Designing a minibinder against a DUF4399 domain-containing protein

The site on this DUF4399 domain-containing protein poses a mixed chemical problem. Nonpolar side chains, charged groups and exposed backbone lie close together, so a binder has to cover the greasy patches while finding partners for the polar atoms it takes out of water. All structures and outcomes here come from computer prediction, with nothing measured in an experiment.

Target sequence: MVAGLLLSASMLVSAADMPRTASPEGAEVYIISPKDGETVTSPFKVQFGLKDMGVAPAGVDVPDTGHHHLLIDVNDQPAMDAPLPVSDNIRHFGKGQTETEINLPPGQHTLQLLMGDKGHMPLNPSVESKKITINVK

Starting binder, 91 residues: QIYSKKNSVDFIYKDYHFRIELFKEQDGDFLVSVMVKQDNGSWRALIVLDQAQIEDGDNEVEVTAGGDRFRFKYELDLKNTRVELKEFEEI

Co-folded model of the target and the binder:
């Protein structure tokens, strides 16, 4: 039973084909701060670095660019052939932000950065930082 | 907390278990994620839409899952951070 199309369509968006974007040669993403093993007090700032690749907002189609995603306490690598999920543990920085302030409960946590293309797809090969471990007081 | 508020709606069709999730970020911007549940129980994102690709009220998106194509019509109430599926169609 077709209910008829009685709505005023405001915007149509399609995900018909999501090929992975090639990563630039030598591209590297890294966490500037905090350092591996550092003890911090919440809230604290995470600062993102990037080498041999540019930062652009999501949806901007410029070669050799992408935007940061912050993985917090992620044990299993997310799928590399799909958009990165949005969750408490995977933060998207689709405006091209290069830092953020986060709150985490006391204890040990891991942080890792991963670059996504204009559609939030990981680049190919992936551009991901080393996973660091921090201690939150 | 990474985000300040969220809401979701699940929809089951044939062997597909879809979820549309609306996230309000701390800066007040919104993201929408359309996902499908995989056999191992994890969620796979089909599309993630930024603030510029969504609007308050009626929205529409097309996705592909398992080789099949679907059109979702969903309503966003951004003031209350709520999402409602209005219509879907296999195309």
């Amino acid at each position: 039973m077709v209910a008829g199309l009685l709505l005023s369509a405001s915007m149509l968006v399609s995900a018909a084909d999501m090929p992975r974007t090639a990563s630039p040669e030598g591209a590297e993403v890294y966490i500037i701060s905090p350092k591996d093993g550092e003890t911090v007090t919440s809230p604290f700032k995470v600062q993102f670095g990037l080498k041999d690749m540019g930062v652009a907002p999501a949806g901007v189609d410029v070669p050799d660019t992408g935007h940061h995603h912050l993985l917090i306490d992620v044990n299993d690598q997310p799928a590399m052939d799909a958009p990165l999920p949005v969750s408490d543990n995977i933060r998207h920085f689709g405006k091209g932000q290069t830092e953020t302030e986060i709150n985490l409960p006391p204890g040990q946590h891991t942080l890792q950065l991963l670059m996504g293309d204009k559609g939030h797809m990981p680049l190919n090969p992936s551009v991901e930082s080393k996973k660091i471990t921090i201690n939150v007081k | 907390q990474i985000y300040s508020k969220k809401n979701s709606v699940d929809f089951i069709y044939k062997d597909y278990h879809f979820r549309i999730e609306l996230f309000k970020e701390q800066d007040g911007d919104f993201l929408v994620s359309v996902m499908v549940k995989q056999d191992n129980g994890s969620w796979r994102a089909l599309i993630v839409l930024d603030q510029a690709q969504i609007e308050d009220g009626d929205n529409e998106v097309e996705v592909t899952a398992g080789g099949d194509r679907f059109r979702f019509k969903y309503e966003l109430d951004l003031k209350n951070t709520r999402v409602e599926l209005k219509e879907f169609e296999e195309i």

In the starting model, the binder's strand 5 pairs with the target's backbone from Met11 to Ala15. Binder strand 4 lies over target Val13, Ala15, Pro83, Val86 and His120, while binder Phe23 and Leu31 also meet Val86. Salt bridges join binder Arg44 to target Asp81, and binder Asp27 and Asp29 to target Lys95.

Every change is made in the binder, and each variant is built on and compared with the current lead, initially the starting design.

What does Asp29→Ala, in strand 3, do to the interface?

Result: Computed binding is essentially unchanged, and the current lead stays. Alanine gives up the salt bridge to target Lys95 and only grazes that residue, while binder Asp58 loses its backbone hydrogen bond to target Ser10. The bridge seems dispensable, perhaps because binder Asp27 also pairs with Lys95.

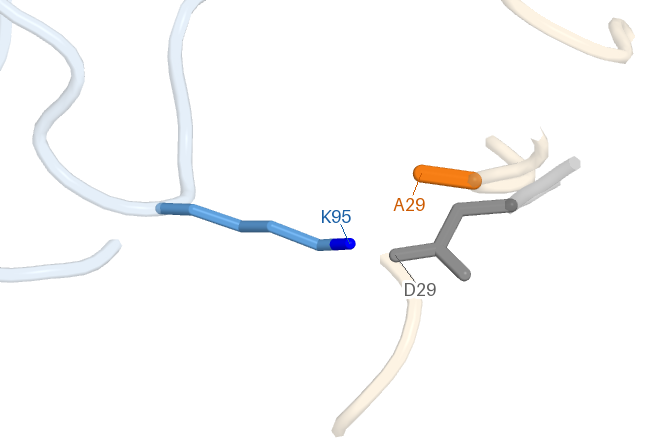
Asp29→Ala beside target Lys95, with the old side chain gray, the new one orange and target residues blue. Dashes in these pictures mark polar contacts in a single prediction; the text goes by what most predictions agree on, which may be fewer bonds.

How does the binder fare with Asp27→Glu and Asp58→Asn in loop and strand 5 respectively, plus Leu49→Phe in strand 4?

Result: There is no clear predicted gain or loss, so none is kept. The binder repositions, and the three sites lose their respective contacts with target Lys95, Ser10 and Val13. Binder Asp50 picks up target Ala58. The lost contacts appear nonessential or compensated.

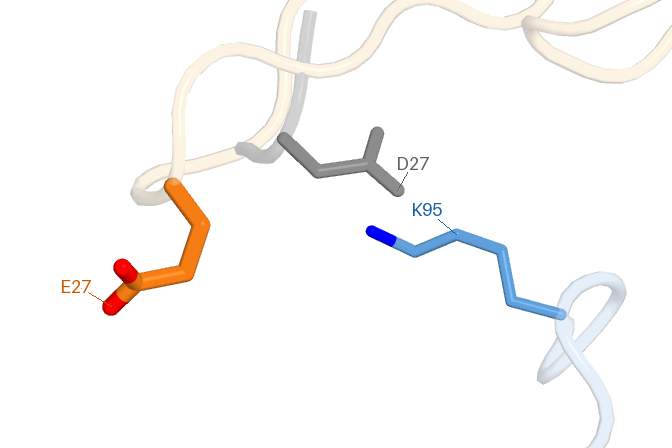
Asp27→Glu shown with target Lys95.

What follows from combining Val48→Ile in strand 4, Ala52→Leu in a loop and Asp58→Asn?

Result: The modelled interface holds level, and the current lead stands. Ile48 keeps target Val86 and His120 but loses Pro83. Leu52 drops a faint contact with target Met11, and Asn58 trades the Ser10 hydrogen bond for contact with target Leu5. Position 48 apparently accepts a slightly larger hydrophobic side chain.

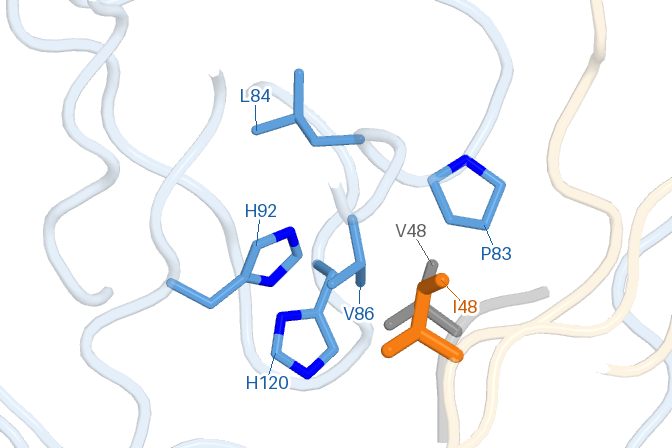
Val48→Ile among target Pro83, Leu84, Val86, His92 and His120.

What happens with Glu25→Gln in strand 2?

Result: Computed binding goes up by a large margin, and this variant becomes the current lead. Glutamate only brushes target His92, whereas glutamine rests against it and hydrogen-bonds to its backbone. The two side chains are nearly the same size, but the amide is uncharged and can donate a hydrogen bond, which probably suits this backbone better.

Elsewhere, binder Ser4 gains a hydrogen bond to target Asp88, and binder Phe23 extends its contacts to Ser87 and Asp88. The gain comes despite binder Ile2 leaving target Arg91, Tyr3 leaving Ser87 and Asp27 losing its bridge to Lys95.

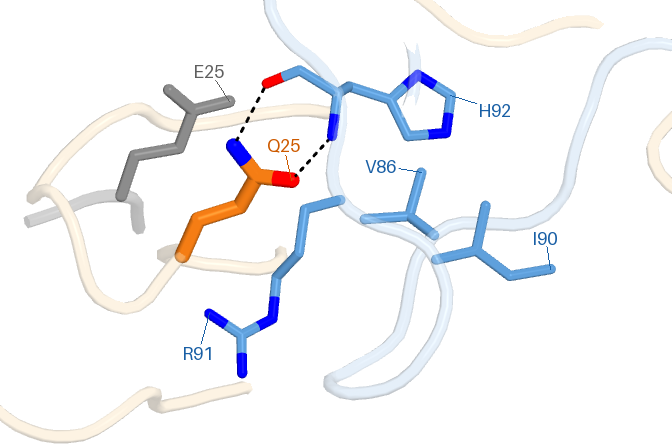
Glu25→Gln near target Val86, Ile90, Arg91 and His92.

What about Gln26→Glu in the adjoining loop?

Result: This is expected to be a weaker binder, so Gln26 stays. Glutamine lies against target Arg91 and hydrogen-bonds to the backbone of Asn103. Glutamate replaces these contacts with a salt bridge to Arg91, but the binder shifts. Its Ile47 and Leu49 leave target Val13, and Ile47 also leaves Ala15. The new charge pair, even with an added hydrogen bond from binder Asp50 to target His120, seems not to repay those losses.

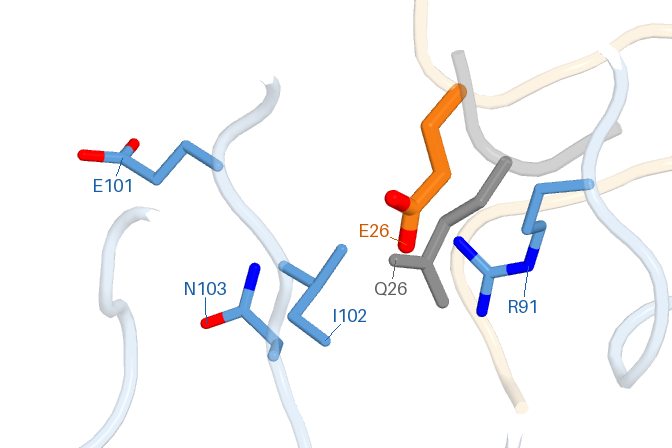
Gln26→Glu with target Arg91, Glu101, Ile102 and Asn103.

How does Glu55→Leu, in another loop, compare?

Result: Predicted binding stays about where it was, and the change is not adopted. Glutamate skims target Ala9 and Ser10, while leucine settles against Ser10 and Met11. Extra nonpolar contact here evidently adds little by itself.

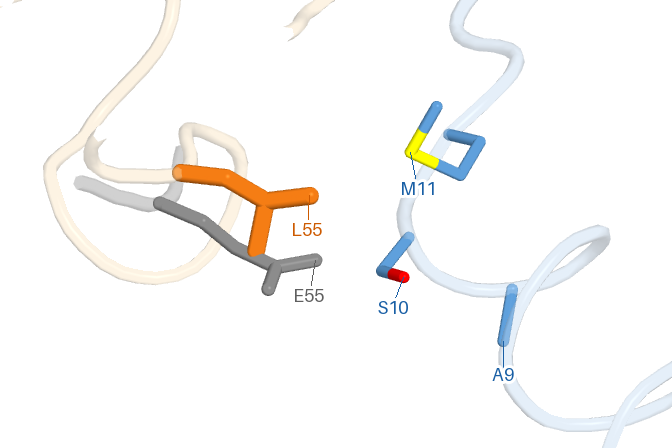
Glu55→Leu beside target Ala9, Ser10 and Met11.

What is the effect of Glu62→Ala in strand 5?

Result: The modelled interface neither improves nor deteriorates, leaving the current lead in place. Alanine loses target Leu12 but retains Ser14 and the backbone hydrogen bonds to Val13 and Ala15. Strand pairing uses main-chain atoms, which may explain why the long side chain can go.

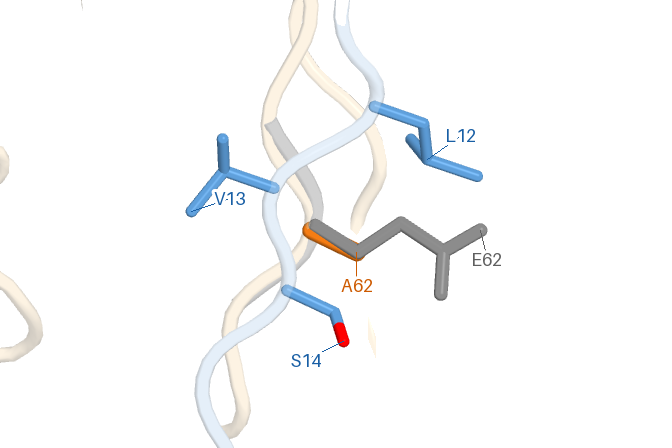
Glu62→Ala with target Leu12, Val13 and Ser14.

And if Glu62→Ala is joined by Asp58→Glu and Val61→Ile on the same strand?

Result: Computed binding is again about level, and nothing carries forward. Glu58 loses a marginal contact with target Ser10, and both Ile61 and binder Leu49 lose target Val13. Ala62 now only skims Leu12 and Val13, without the backbone hydrogen bonds. Even the pairing at this position seems expendable here.

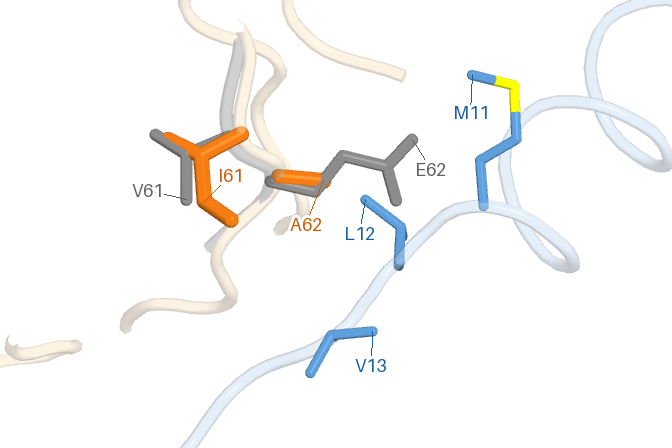
Glu62→Ala and Val61→Ile near target Met11, Leu12 and Val13, with the old binder superimposed on the new pose.

What comes of Arg44→Lys and Val48→Gln in strand 4, together with Gln53→Val in a loop?

Result: The predicted loss is large, and the variant is set aside. Lys44 still touches target Ala82 but lacks arginine's salt bridge and backbone hydrogen bond to Asp81. Gln48 keeps Pro83 and His120 and bonds to the Leu84 backbone, but gives up Val86. Val53 swaps light contacts with Gly59 and His120 for one with Met11. The binder's Ser4 bond to target Asp88 and Ile47 contact with Val13 also vanish. Losing arginine's grip and putting an amide in a nonpolar patch are both plausible causes, though neither is tested alone.

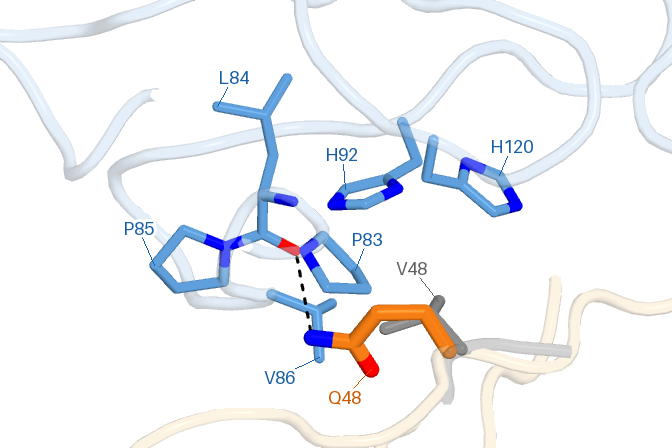
Val48→Gln among target Pro83, Leu84, Pro85, Val86, His92 and His120.

Where do the loop changes Ser4→Asp and Glu55→Ala, plus Glu62→Asp, leave the design?

Result: Computed binding goes down, so the current lead remains. In place of serine's hydrogen bond, Asp4 puts a negative charge near target Asp88. Ala55 and Asp62 make no lasting contact, and the binder moves, drawing Ile47 and Leu49 off target Val13. Charge repulsion is a reasonable suspect, but the three changes cannot be separated.

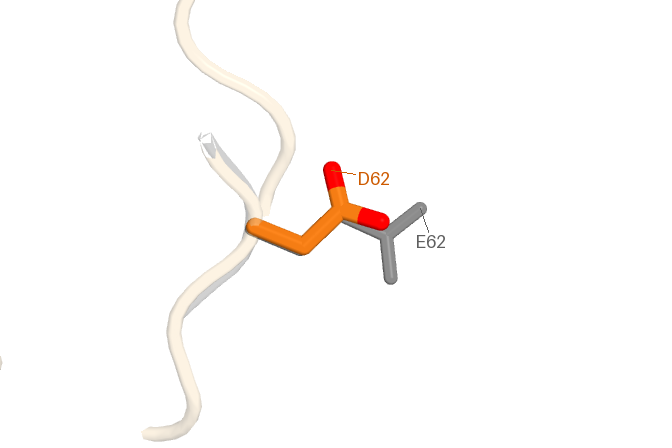
Glu62→Asp with the old binder superimposed on the new pose and no target residue near enough to draw.

How does Ser4→Thr perform on its own?

Result: The modelled interface deteriorates, and serine is retained. Threonine preserves the hydrogen bond to target Asp88 and adds further contact with it, so the contacts do not explain the loss.

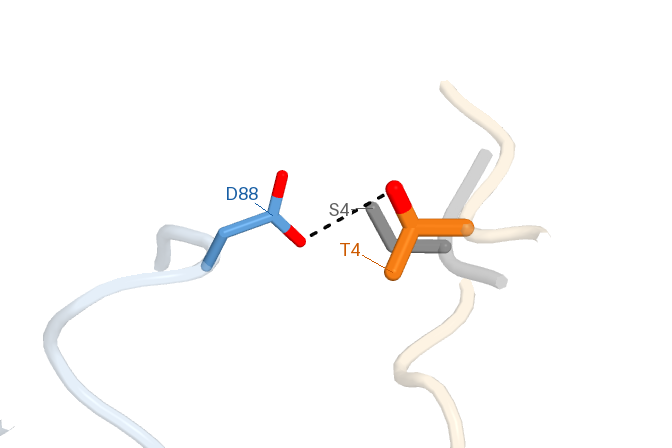
Ser4→Thr next to target Asp88.

What does Asp29→Glu do?

Result: Predicted binding is much the same, and Asp29 stays. Aspartate bridges to target Lys95 and, in the current lead, hydrogen-bonds to Gln97. Glutamate keeps the bridge and lies along Lys95 but loses Gln97. The binder shifts, shedding contacts with target Val13, Ala15 and His120. Taken with the alanine variant, this suggests a permissive position.

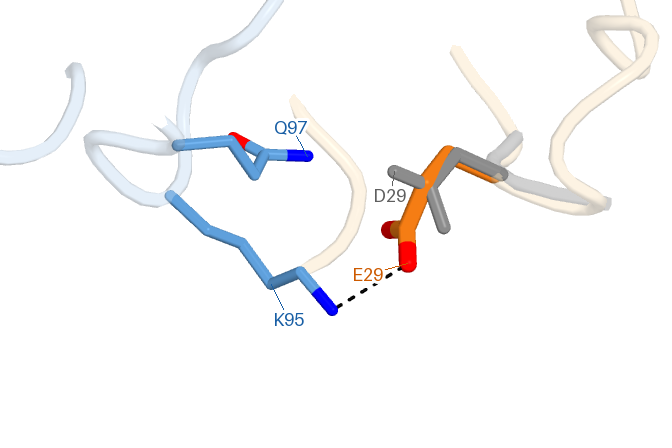
Asp29→Glu with target Lys95 and Gln97, the old binder superimposed on the new pose.

What is the outcome of Leu46→Ala in strand 4?

Result: Computed binding shows no real movement, and the change is dropped. Leucine only grazes target Ala15 and Pro83, and alanine grazes Pro83 alone. Although other binder contacts with target Leu12, Val13 and Asp88 lapse, this side chain appears peripheral.

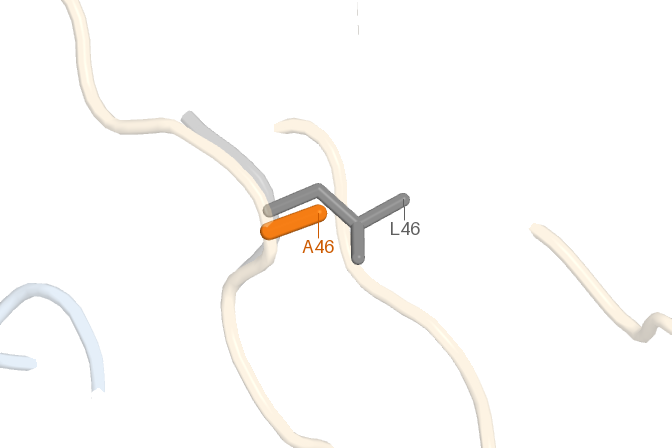
Leu46→Ala, with no target residue within drawing range.

How do Phe23→Met in strand 2, Ala45→Asp in strand 4 and Glu62→Gln work together?

Result: The variant is expected to be a much weaker binder and is not kept. Met23 still meets target Val86, Ser87 and Asp88, and Asp45 still meets Pro83, but Gln62 loses its contacts. The binder reorients, gaining contacts through Ile2 and the Ser4 backbone while Ile47 and Leu49 leave target Val13. A carboxylate against nonpolar proline may be costly, as may the loss of the rigid aromatic ring.

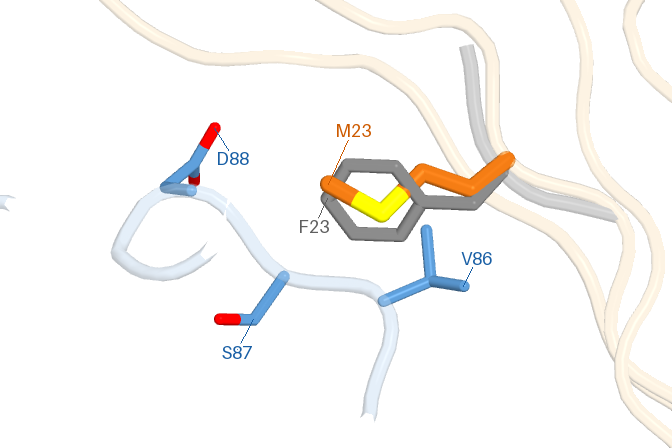
Phe23→Met with target Val86, Ser87 and Asp88, the old binder superimposed on the new pose.

What happens with Gln25→Ser?

Result: There is a predicted loss, so Gln25 stays. Serine loses both the contact with target His92 and the bond to its backbone. As the binder shifts, its Gln26 lets go of target Arg91 and Asn103, and its Asp29 of Gln97. Serine is probably too short. Together with the glutamate comparison, this suggests the position needs both reach and a neutral hydrogen-bonding group.

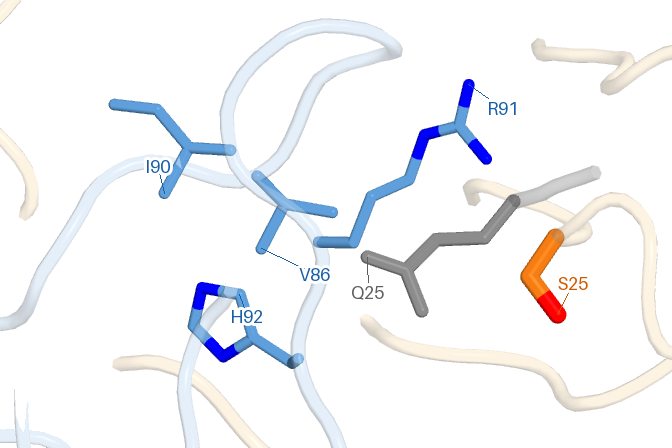
Gln25→Ser near target Val86, Ile90, Arg91 and His92.

How does Ser33→Trp in strand 3 affect the design?

Result: Computed binding falls, and the current lead holds. Serine hardly reaches target Val86, whereas tryptophan covers Pro85 and Val86. However, the binder moves, losing contacts from its Ser4 to target Asp88, Val61 to Val13 and Glu62 to Ser14. The bulky ring may fit only by displacing the binder.

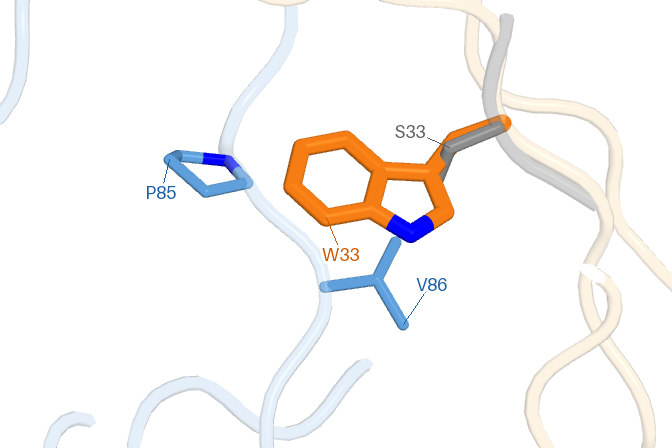
Ser33→Trp beside target Pro85 and Val86.

What do Met35→Tyr in strand 3, Glu55→Leu and Glu60→Leu in strand 5 do as a set?

Result: The modelled interface improves, and all three enter the current lead. Met35 has no consistent target contact, but Tyr35 lies against Pro85 and hydrogen-bonds to the Val86 backbone. Leu55 only skims target Ala9 to Met11, and Leu60 meets target Leu12 as glutamate does, now with an entirely nonpolar side chain. Other binder contacts with target Asp88, Asn103 and His120 lapse. Glu55→Leu alone is neutral, so Tyr35 and Leu60 are the likelier contributors, though neither is isolated.

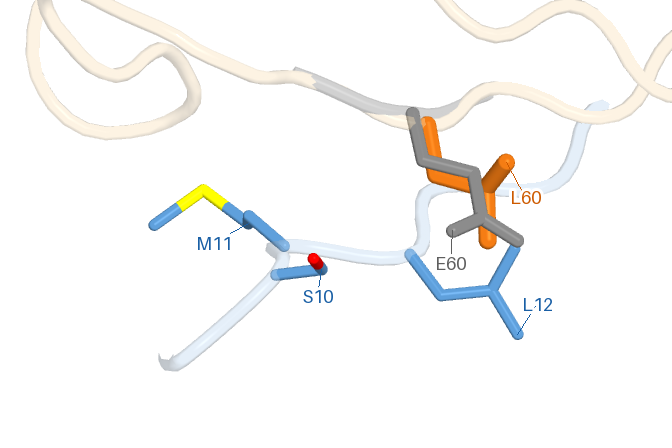
Glu60→Leu with target Ser10, Met11 and Leu12.

What follows from Ala45→Phe, Ile47→Val and Val48→Ala, all in strand 4?

Result: Computed binding goes down sharply, and none is adopted. Phe45 spreads from target Pro83 to Leu84 and Pro85, but Val47 loses Val13 through Ala15, and Ala48 retains only His120. The binder shifts, regaining Asp88 and Asn103 while Tyr35 loses both its contacts and Gln26 its hydrogen bond to target Arg91. Added bulk at one spot apparently cannot replace the close fit along this strand.

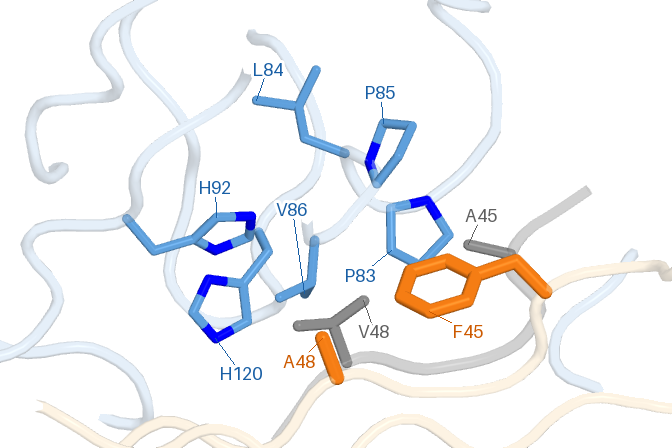
Val48→Ala and Ala45→Phe among target Pro83, Leu84, Pro85, Val86, His92 and His120.

How does the design respond to Phe23→Leu, Leu31→Tyr in strand 3 and Leu60→Glu?

Result: The modelled interface deteriorates greatly, and the variant is discarded. Leu23 keeps target Val86 but loses Ser87, and Glu60 loses Leu12. Tyr31 retains Val86 and His92 and adds hydrogen bonds to the His92 and Gly94 backbone. Binder Gln26 exchanges its bond to target Arg91 for one to Asn103, while binder Ser4 loses Asp88 and Asp50 loses Gly94. The new bonds seem not to offset the disrupted fit, though no single change can be blamed.

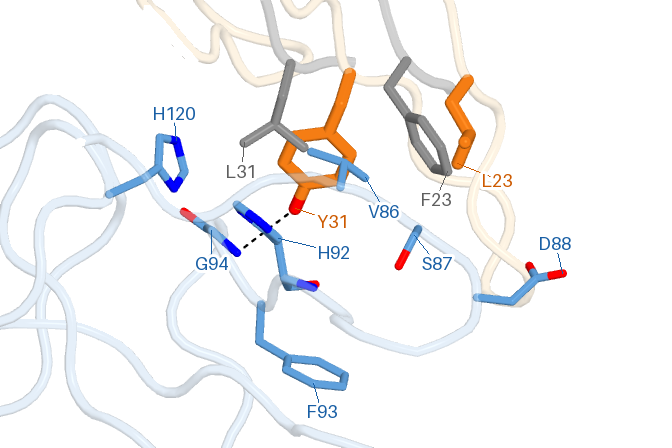
Leu31→Tyr and Phe23→Leu with target Val86, Ser87, Asp88, His92, Phe93, Gly94 and His120.

The best design overall carries Glu25→Gln, Met35→Tyr, Glu55→Leu and Glu60→Leu. Its interface is confidently modelled, and it is expected to be a much stronger binder than the start.

Final binder: QIYSKKNSVDFIYKDYHFRIELFKQQDGDFLVSVYVKQDNGSWRALIVLDQAQILDGDNLVEVTAGGDRFRFKYELDLKNTRVELKEFEEI

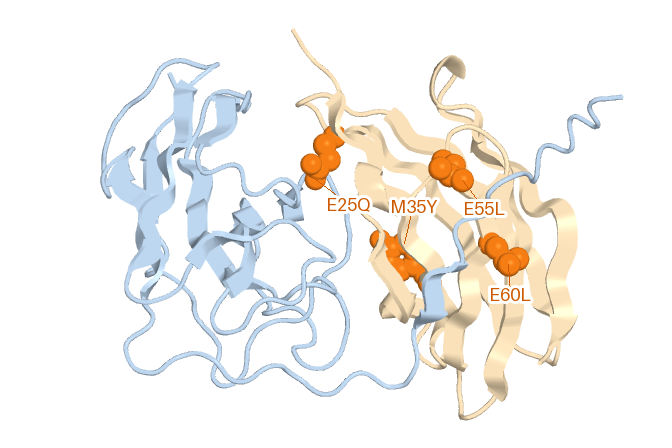
The final complex, with the target pale blue, the binder pale orange and side chains that differ from the start as orange spheres.

The predictions most clearly favor glutamine at binder position 25, reaching the target's His92 backbone. Single changes also support Gln26 beside target Arg91, Ser4 beside target Asp88 and a small residue at binder position 33.

With less certainty, because the evidence comes from combined changes, they favor a close nonpolar fit around target Pro83 to Val86. The binder supplies it through aromatic Phe23 and Tyr35, small Ala45, Leu31 and a branched hydrophobic residue at 48. Similar evidence supports binder Arg44 at target Asp81, Ile47 over Val13 to Ala15, and Leu60 against Leu12. Binder positions 29, 46, 55 and 58 tolerate the substitutions tried in neutral variants, and 62 accepts alanine.

The predictions argue against acids at binder positions 25 and 26, serine at 25, threonine at 4 and tryptophan at 33. More tentatively, they disfavor an acid at 4 or 45 and a polar or undersized residue at 48. Above all, they favor new contacts that leave the surrounding fit intact, since an added salt bridge, hydrogen bond or ring can still accompany a predicted loss.